A tyrosine on a strand near the C-terminus of the target, a bacterial clan AA aspartic protease, offers its aromatic ring to a 63-residue minibinder. All structures and effects on binding described here come from computation rather than measurement.

The target sequence is: MSKNGVGHFQTKGSLNGRPISVLIDTGASSTVFNFNLAREMNLPMTKLSMFGGGAGAAKLEIHQIQDARFVVGNVAPQIRALLAIDLTHVNQAGALKGLLPIDAVLGADALETHAAVIDYGSSSLYLKI

The starting binder sequence is: MYFVIVKSKEEAEEIMKKFPKTRMAFRTGNVLMAMYDDDDEELLKYLKDYEIINAEDYEPVIQ

Predicted structure:
């Protein structure tokens, strides 16, 4: 698992049974999936009337994934909306730091809903069920 | 396993020096101690008056 000293680490999950790499990010307000992955999987999606992206970044379209099952470890987190955004820029930036690409970000929406406890020493995440 | 709410990061570090199997953990608004050895009676006595978060409702997400 990769550590970057700001509360990020990667773990394994699945989306409709497909293995995916998930970044745990307390700094991300929403849980998002890579749009390119969702399209490759032919997941039904609805384009939303809002945009994502960081300061100074190009506006990125946000889609909502319909009827998909997201699992991290053995837990299906409760998430109001499964969002998809193009993560190419995130993965390009991570590659410059030697990080492996990610398919999803588990954000504060899920972490707060599940009163998540993060143990950076053992690289573990605990979710209240 | 147990999670215990501690007063500060500094207190957690002091406890980790005495009990090297413990780890610092975090929840929104809290610094926690994670205890991996529930049978350590000396640790439990040390922490007997601290608030303990019930880990029975938690599921570990293993990387």

That tyrosine, Y126, meets the binder's M1, F3, Y58 and P60. The binder's second strand makes a backbone hydrogen bond to target I118, while its fourth strand and tail pair with target L125 and L127. Every replacement below is made in the binder, on the best sequence so far, called the parent sequence. Residues numbered above 63 are always the target's, and lower-numbered target residues are identified as such.

The first design is M1Y/A34N/Y36K/Q63K. In the parent sequence M1 rests on Y126, A34 has no stable partner, Y36 hydrogen-bonds to D119, and Q63 touches target M1 and T11. Predicted binding is worse than that of the parent. No reliable arrangement of the complex emerges, so the loss cannot be traced to any one replacement.

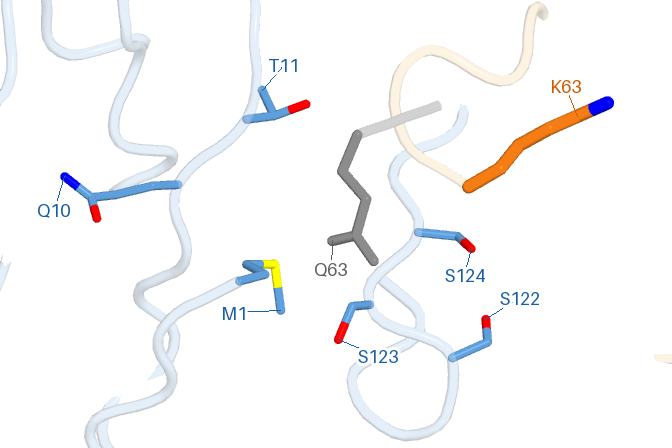
Q63K, overlaid on the parent's pose near target M1, T11 and S123, with the old side chain gray, the new one orange and target residues blue. These views use one predicted model apiece and draw its polar contacts as dashes; the discussion ignores those that don't recur across predictions.

A25E/E59D alters a second-strand alanine lying against D119 and a fourth-strand glutamate that touches V75 and I129 and pairs with the L127 backbone. The change is computed to reduce affinity. The binder's placement is uncertain, although repulsion between E25 and D119 is a plausible cause.

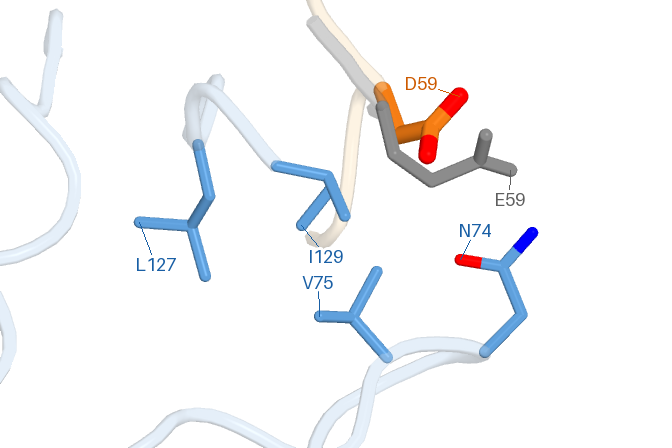
E59D beside target V75, L127 and I129.

A25R/R27K changes the same alanine and an arginine of that strand that rests on A115 and V117. The prediction is a worse binder, again without a dependable model of the complex. Since designs with either charge at position 25 lose ground, space may matter there more than charge, but neither replacement is tested alone.

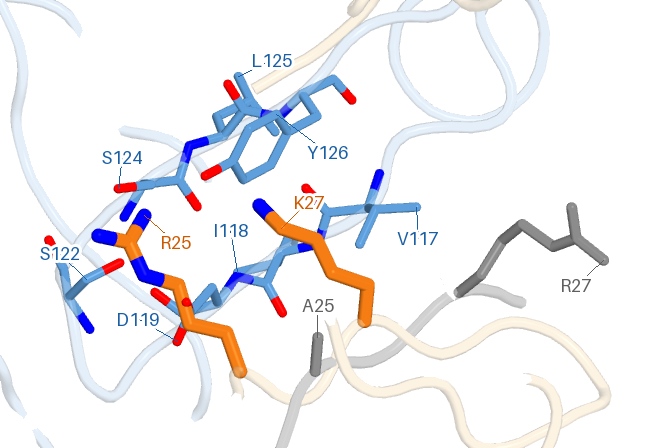
R27K and A25R, overlaid on the parent's pose near target V117, D119 and Y126.

R27I/T28R/V61I/Q63L replaces R27 and Q63 along with T28, a loop residue grazing E112, and V61, which lies against V72, L125 and L127. Binding is expected to stay level, and the parent sequence is retained. R28 forms a salt bridge with E112, I61 adds G73 and V75, and L63 reaches target F9 and S123 to L125. These gains may be offset, as I27 lacks the A115 contact, D57 no longer leans on K128, and Y58 leaves V117.

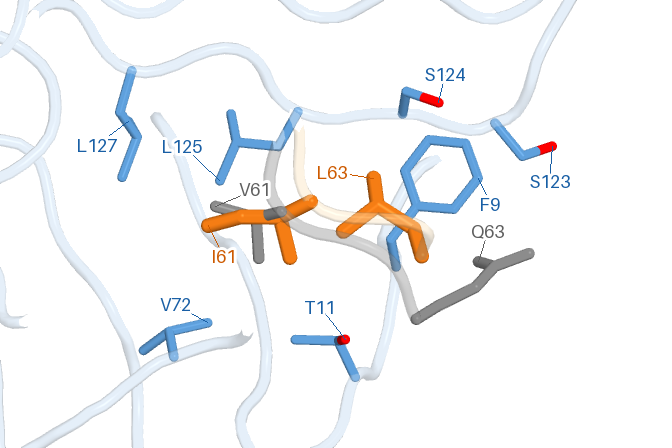
Q63L and V61I among target F9, T11, V72, L125 and L127.

P60L replaces a fourth-strand proline that sits on Y126. This design is predicted to be a far better binder and becomes the parent sequence. L60 meets the same tyrosine, while contacts elsewhere are both gained and lost. Leucine probably covers the ring more effectively, and it frees the backbone from proline's constraint, which may suit a strand paired with the target.

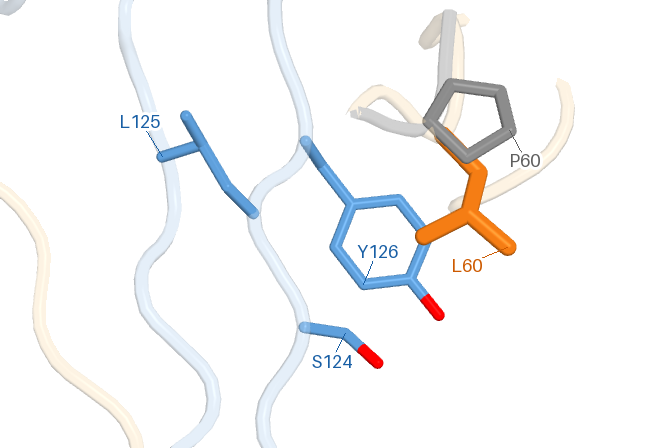
P60L beside target S124, L125 and Y126.

In R23K/Y36P, the old second-strand arginine touches G121, and the old loop tyrosine hydrogen-bonds to D119 and the S122 backbone. Modelled binding is far worse than that of the parent sequence. The binder cannot be placed with assurance; proline may distort the loop, although the lysine could also contribute.

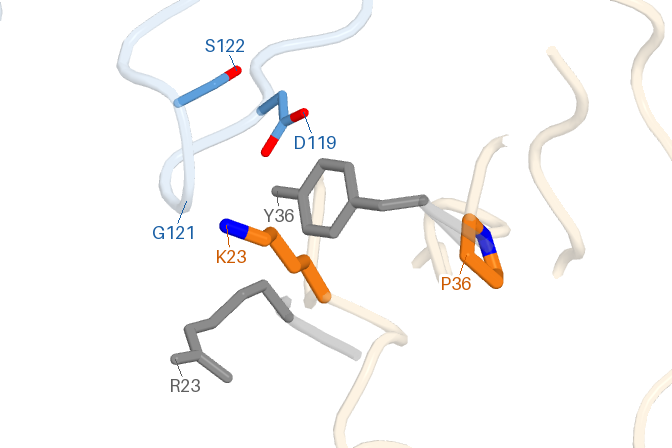
Y36P and R23K near target D119, G121 and S122.

A55G/L60F alters two residues in contact with Y126, one in a loop and one in the fourth strand. It is predicted to reduce affinity sharply, and the bound geometry is unresolved. Phenylalanine may be too bulky where leucine fits, or glycine may loosen the approach to the strand.

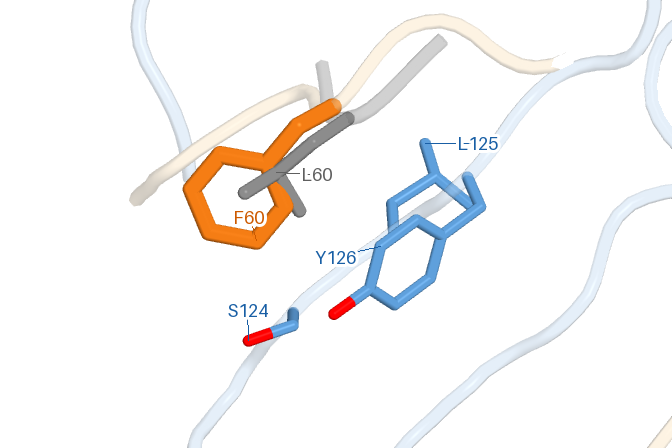
L60F beside target S124, L125 and Y126.

R23H/Y58S removes the arginine next to G121 and a fourth-strand tyrosine that spans A115, V117, Y126, L127 and K128. The computed result is a worse binder. H23 gains a hydrogen bond to D119 as Y36 loses its own, and S58 only brushes the target. Loss of the broad aromatic surface is the likeliest explanation.

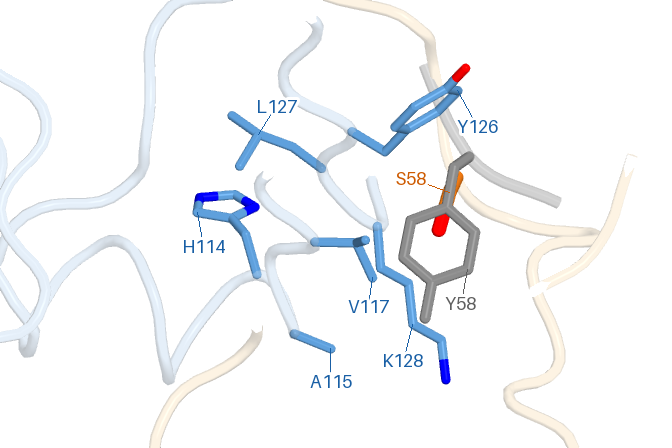
Y58S among target A115, V117, Y126 and K128.

T28G/Q63N replaces a threonine now resting on E112 and a terminal glutamine that now only skims S123 and S124. Binding is expected to increase, and both replacements are carried forward. G28 makes little contact, whereas N63 hydrogen-bonds to S124. The shorter amide may be better positioned, or glycine may ease the turn after the second strand.

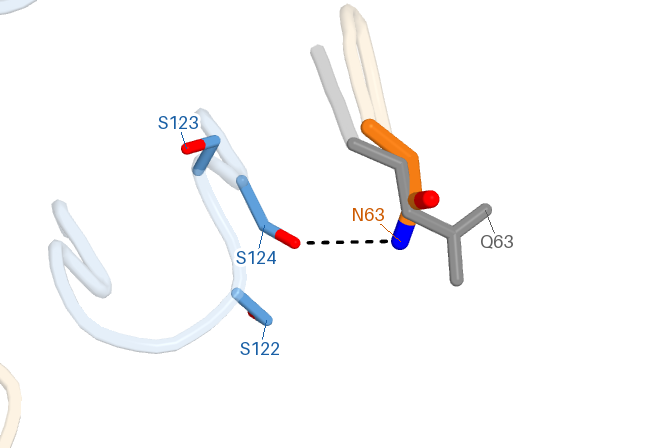
Q63N beside target S122, S123 and S124.

M35V/I62V changes a third-strand methionine with no lasting target contact and a tail isoleucine that touches target T11 and pairs with the L125 backbone. The design is predicted to bind better and becomes the parent sequence. V62 keeps those contacts and adds target F9, and L60 reaches S124. V35 stays off the interface but might help through valine's preference for strands.

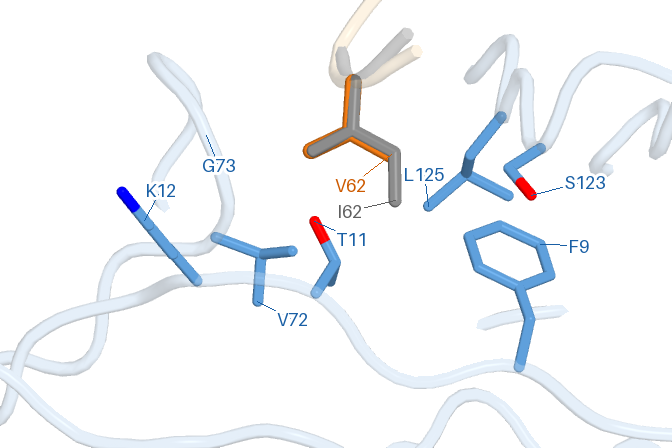
I62V among target F9, T11, V72 and L125.

In F26V/V61W, the old second-strand phenylalanine lies on target G5 and Y120, and the old valine fits among V72, V75, L125 and L127. Predicted binding is far worse than that of the parent sequence. Both positions keep their backbone hydrogen bonds, but V26 loses target G5, and W61 turns toward target T11, K12 and G73. The indole appears too large for the hydrophobic patch, though the lost phenyl ring may share responsibility.

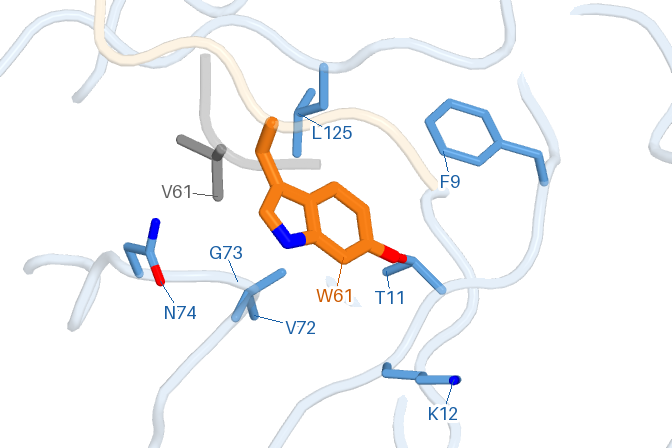
V61W near target T11, K12, G73 and L125.

E59K/V62I reverses the charge of a residue touching I129 and restores isoleucine beside target F9, T11 and L125. The change is computed to be neutral for affinity and is not adopted. K59 shifts to V75 while staying paired with L127, and I62 adds target I24 and V72 as V61 loses V72. Unless the effects cancel, position 59 seems to contribute mainly through its backbone, and the earlier gain may owe something to M35V.

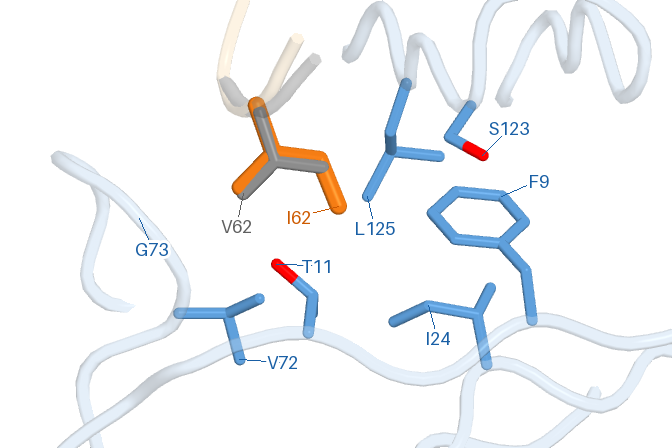
V62I among target F9, T11, I24, V72 and L125.

V61M alone replaces the valine set among V72, V75, L125 and L127. The prediction is a worse binder. Methionine retains those partners and adds G73, but the adjacent V62 side chain comes away from target T11 and L125. A compact, β-branched residue probably holds the tail in place better than a long, flexible one.

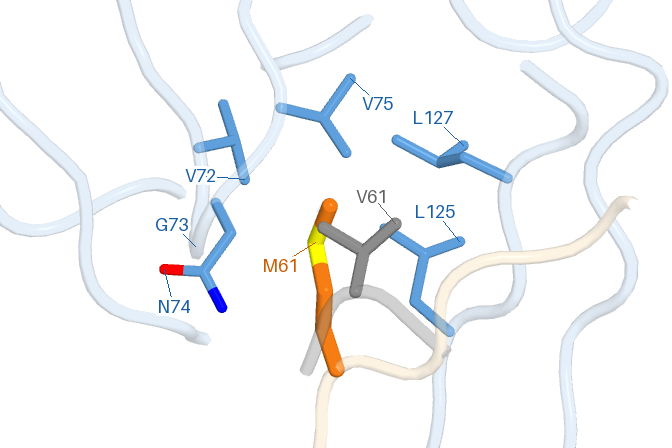
V61M among target V72, G73, V75, L125 and L127.

L32A shortens a third-strand leucine that contacts V117. Binding is expected to decrease relative to the parent sequence. Alanine no longer reaches the target, and R27 loses A115, suggesting that leucine both covers V117 and supports the neighbouring strand.

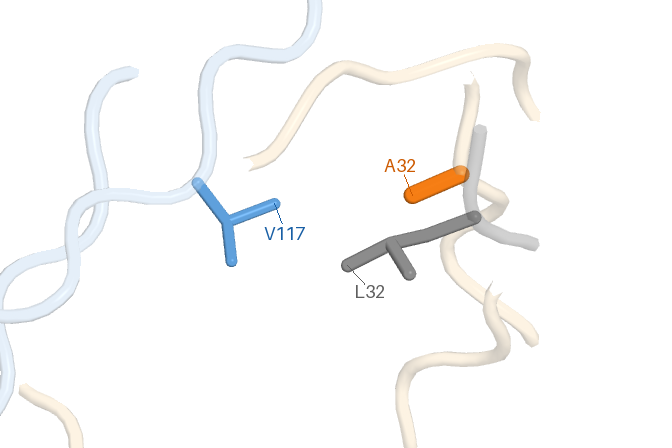
L32A opposite target V117.

F3I/R23H/Y58F/E59Q changes F3, which lies on V117 and Y126 from the first strand, R23, now against D119, Y58, which hydrogen-bonds to the A115 backbone, and E59, beside I129. The design is modelled as a far worse binder. I3 scarcely reaches V117, and F58 keeps the ring's contacts but lacks its hydrogen bond, while H23 bonds to D119 and Q59 stays paired with L127. The missing ring at 3 and hydroxyl at 58 are the probable costs, though neither is isolated.

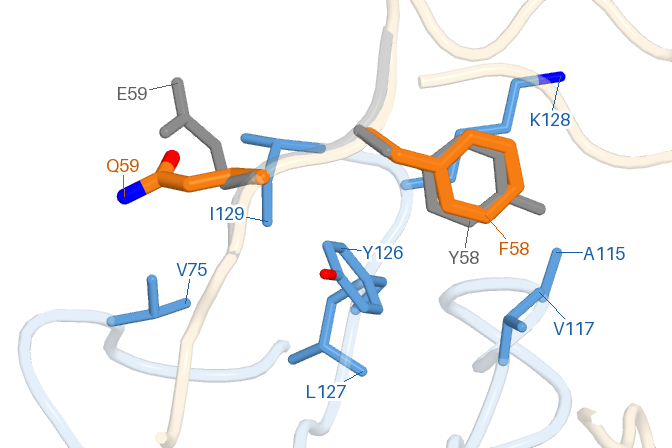
Y58F and E59Q near target V75, A115, Y126 and L127.

In K9I/A34L/Y36M/K45E, the old K9 of the first helix hydrogen-bonds to the backbone of target K3, and Y36 now bonds to Y126; A34 and the second helix's K45 have no consistent partner. Predicted binding is better than that of the parent sequence, and all four replacements are kept. I9 touches target N4, L34 extends from the third strand to D119 and Y126, M36 grazes Y126, and E45 stays clear. The backbones of L60 and V62 also bond to N74. Leucine may fill space that alanine leaves empty, but the gain belongs to the set.

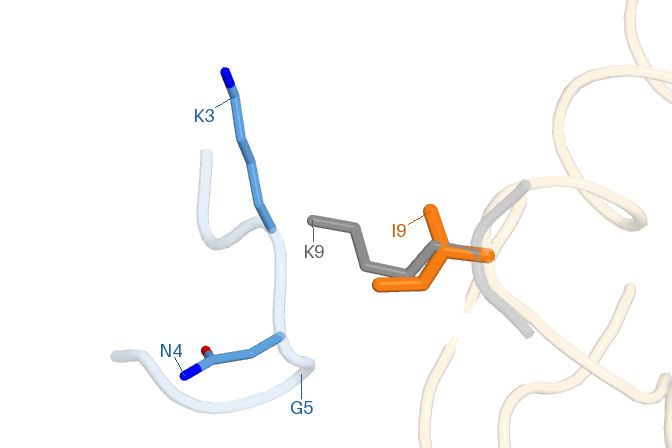
K9I beside target K3, N4 and G5.

L32H puts an imidazole in place of the leucine on V117. The change is computed to reduce affinity greatly. H32 makes no stable target contact, R27 leaves V117 even as M33 reaches it, and some bonding to N74 disappears. Together with L32A, this suggests that the position needs both reach and hydrophobicity.

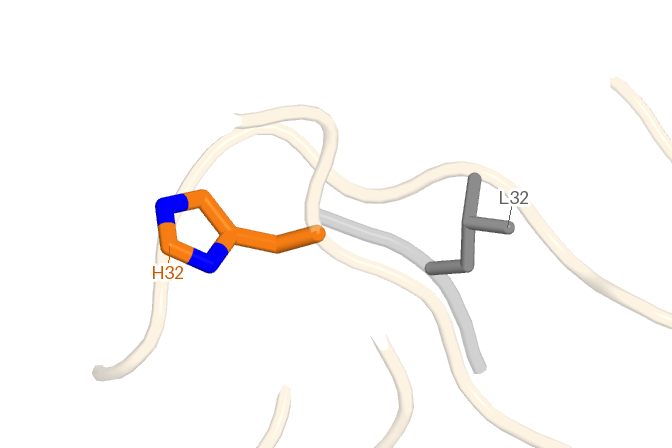
L32H, with the parent binder overlaid on the new pose and no target residue near enough to be drawn.

A25F/V61Y introduces aromatic rings at the alanine against D119 and the valine against V72, L125 and L127. The prediction is a far worse binder, with no trustworthy bound structure. Crowding is plausible at either site, in keeping with the other large replacements at both.

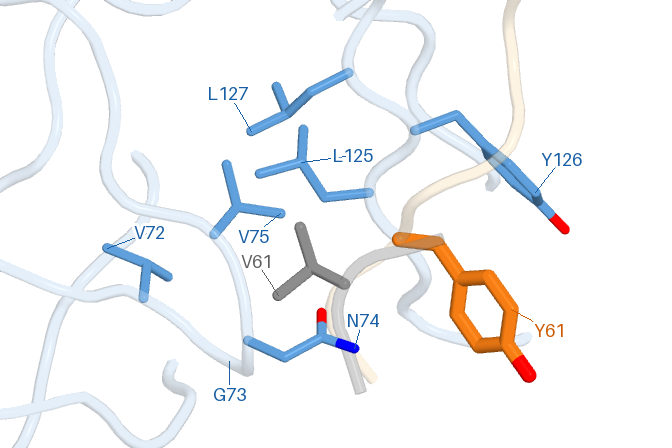
V61Y among target V72, V75, L125 and L127.

The best design overall is therefore K9I/T28G/A34L/M35V/Y36M/K45E/P60L/I62V/Q63N, which has a confidently modelled interface and is predicted to bind far better than the starting binder.

Its sequence is: MYFVIVKSIEEAEEIMKKFPKTRMAFRGGNVLMLVMDDDDEELLEYLKDYEIINAEDYELVVN

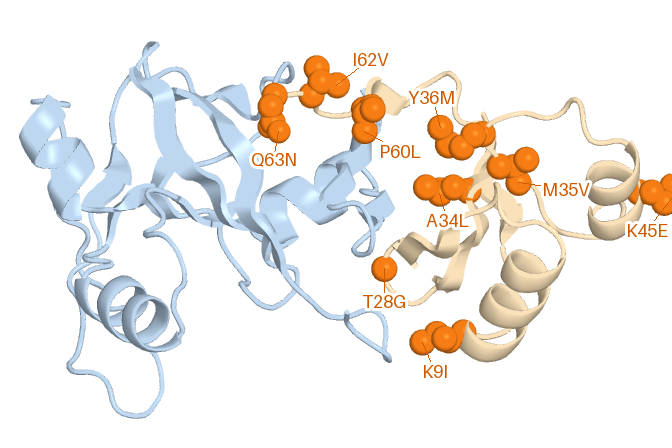
The whole final complex, with the target pale blue, the binder pale orange and side chains that differ from the start as orange spheres.

The predictions favor a binder that pairs its backbone with the target's strands, through position 26 to I118 and positions 59 and 61 to L127 and L125, and covers V117 and Y126 with well-fitted hydrophobic side chains. Single replacements give the firmest guidance: leucine rather than proline at 60, leucine rather than alanine or histidine at 32, and valine rather than methionine at 61. Combined replacements suggest, less securely, keeping phenylalanine at 3 and 26, tyrosine at 58 and a small residue at 25, with leucine at 34 reaching D119 and Y126.

Positions 28, 62 and 63 appear more permissive, as does the charge at 59. The predictions disfavor designs with large or charged residues at 25, aromatic residues at 60 or 61, or proline at 36. Added contacts alone do not ensure stronger predicted binding, particularly when a new side chain displaces its neighbours from the target.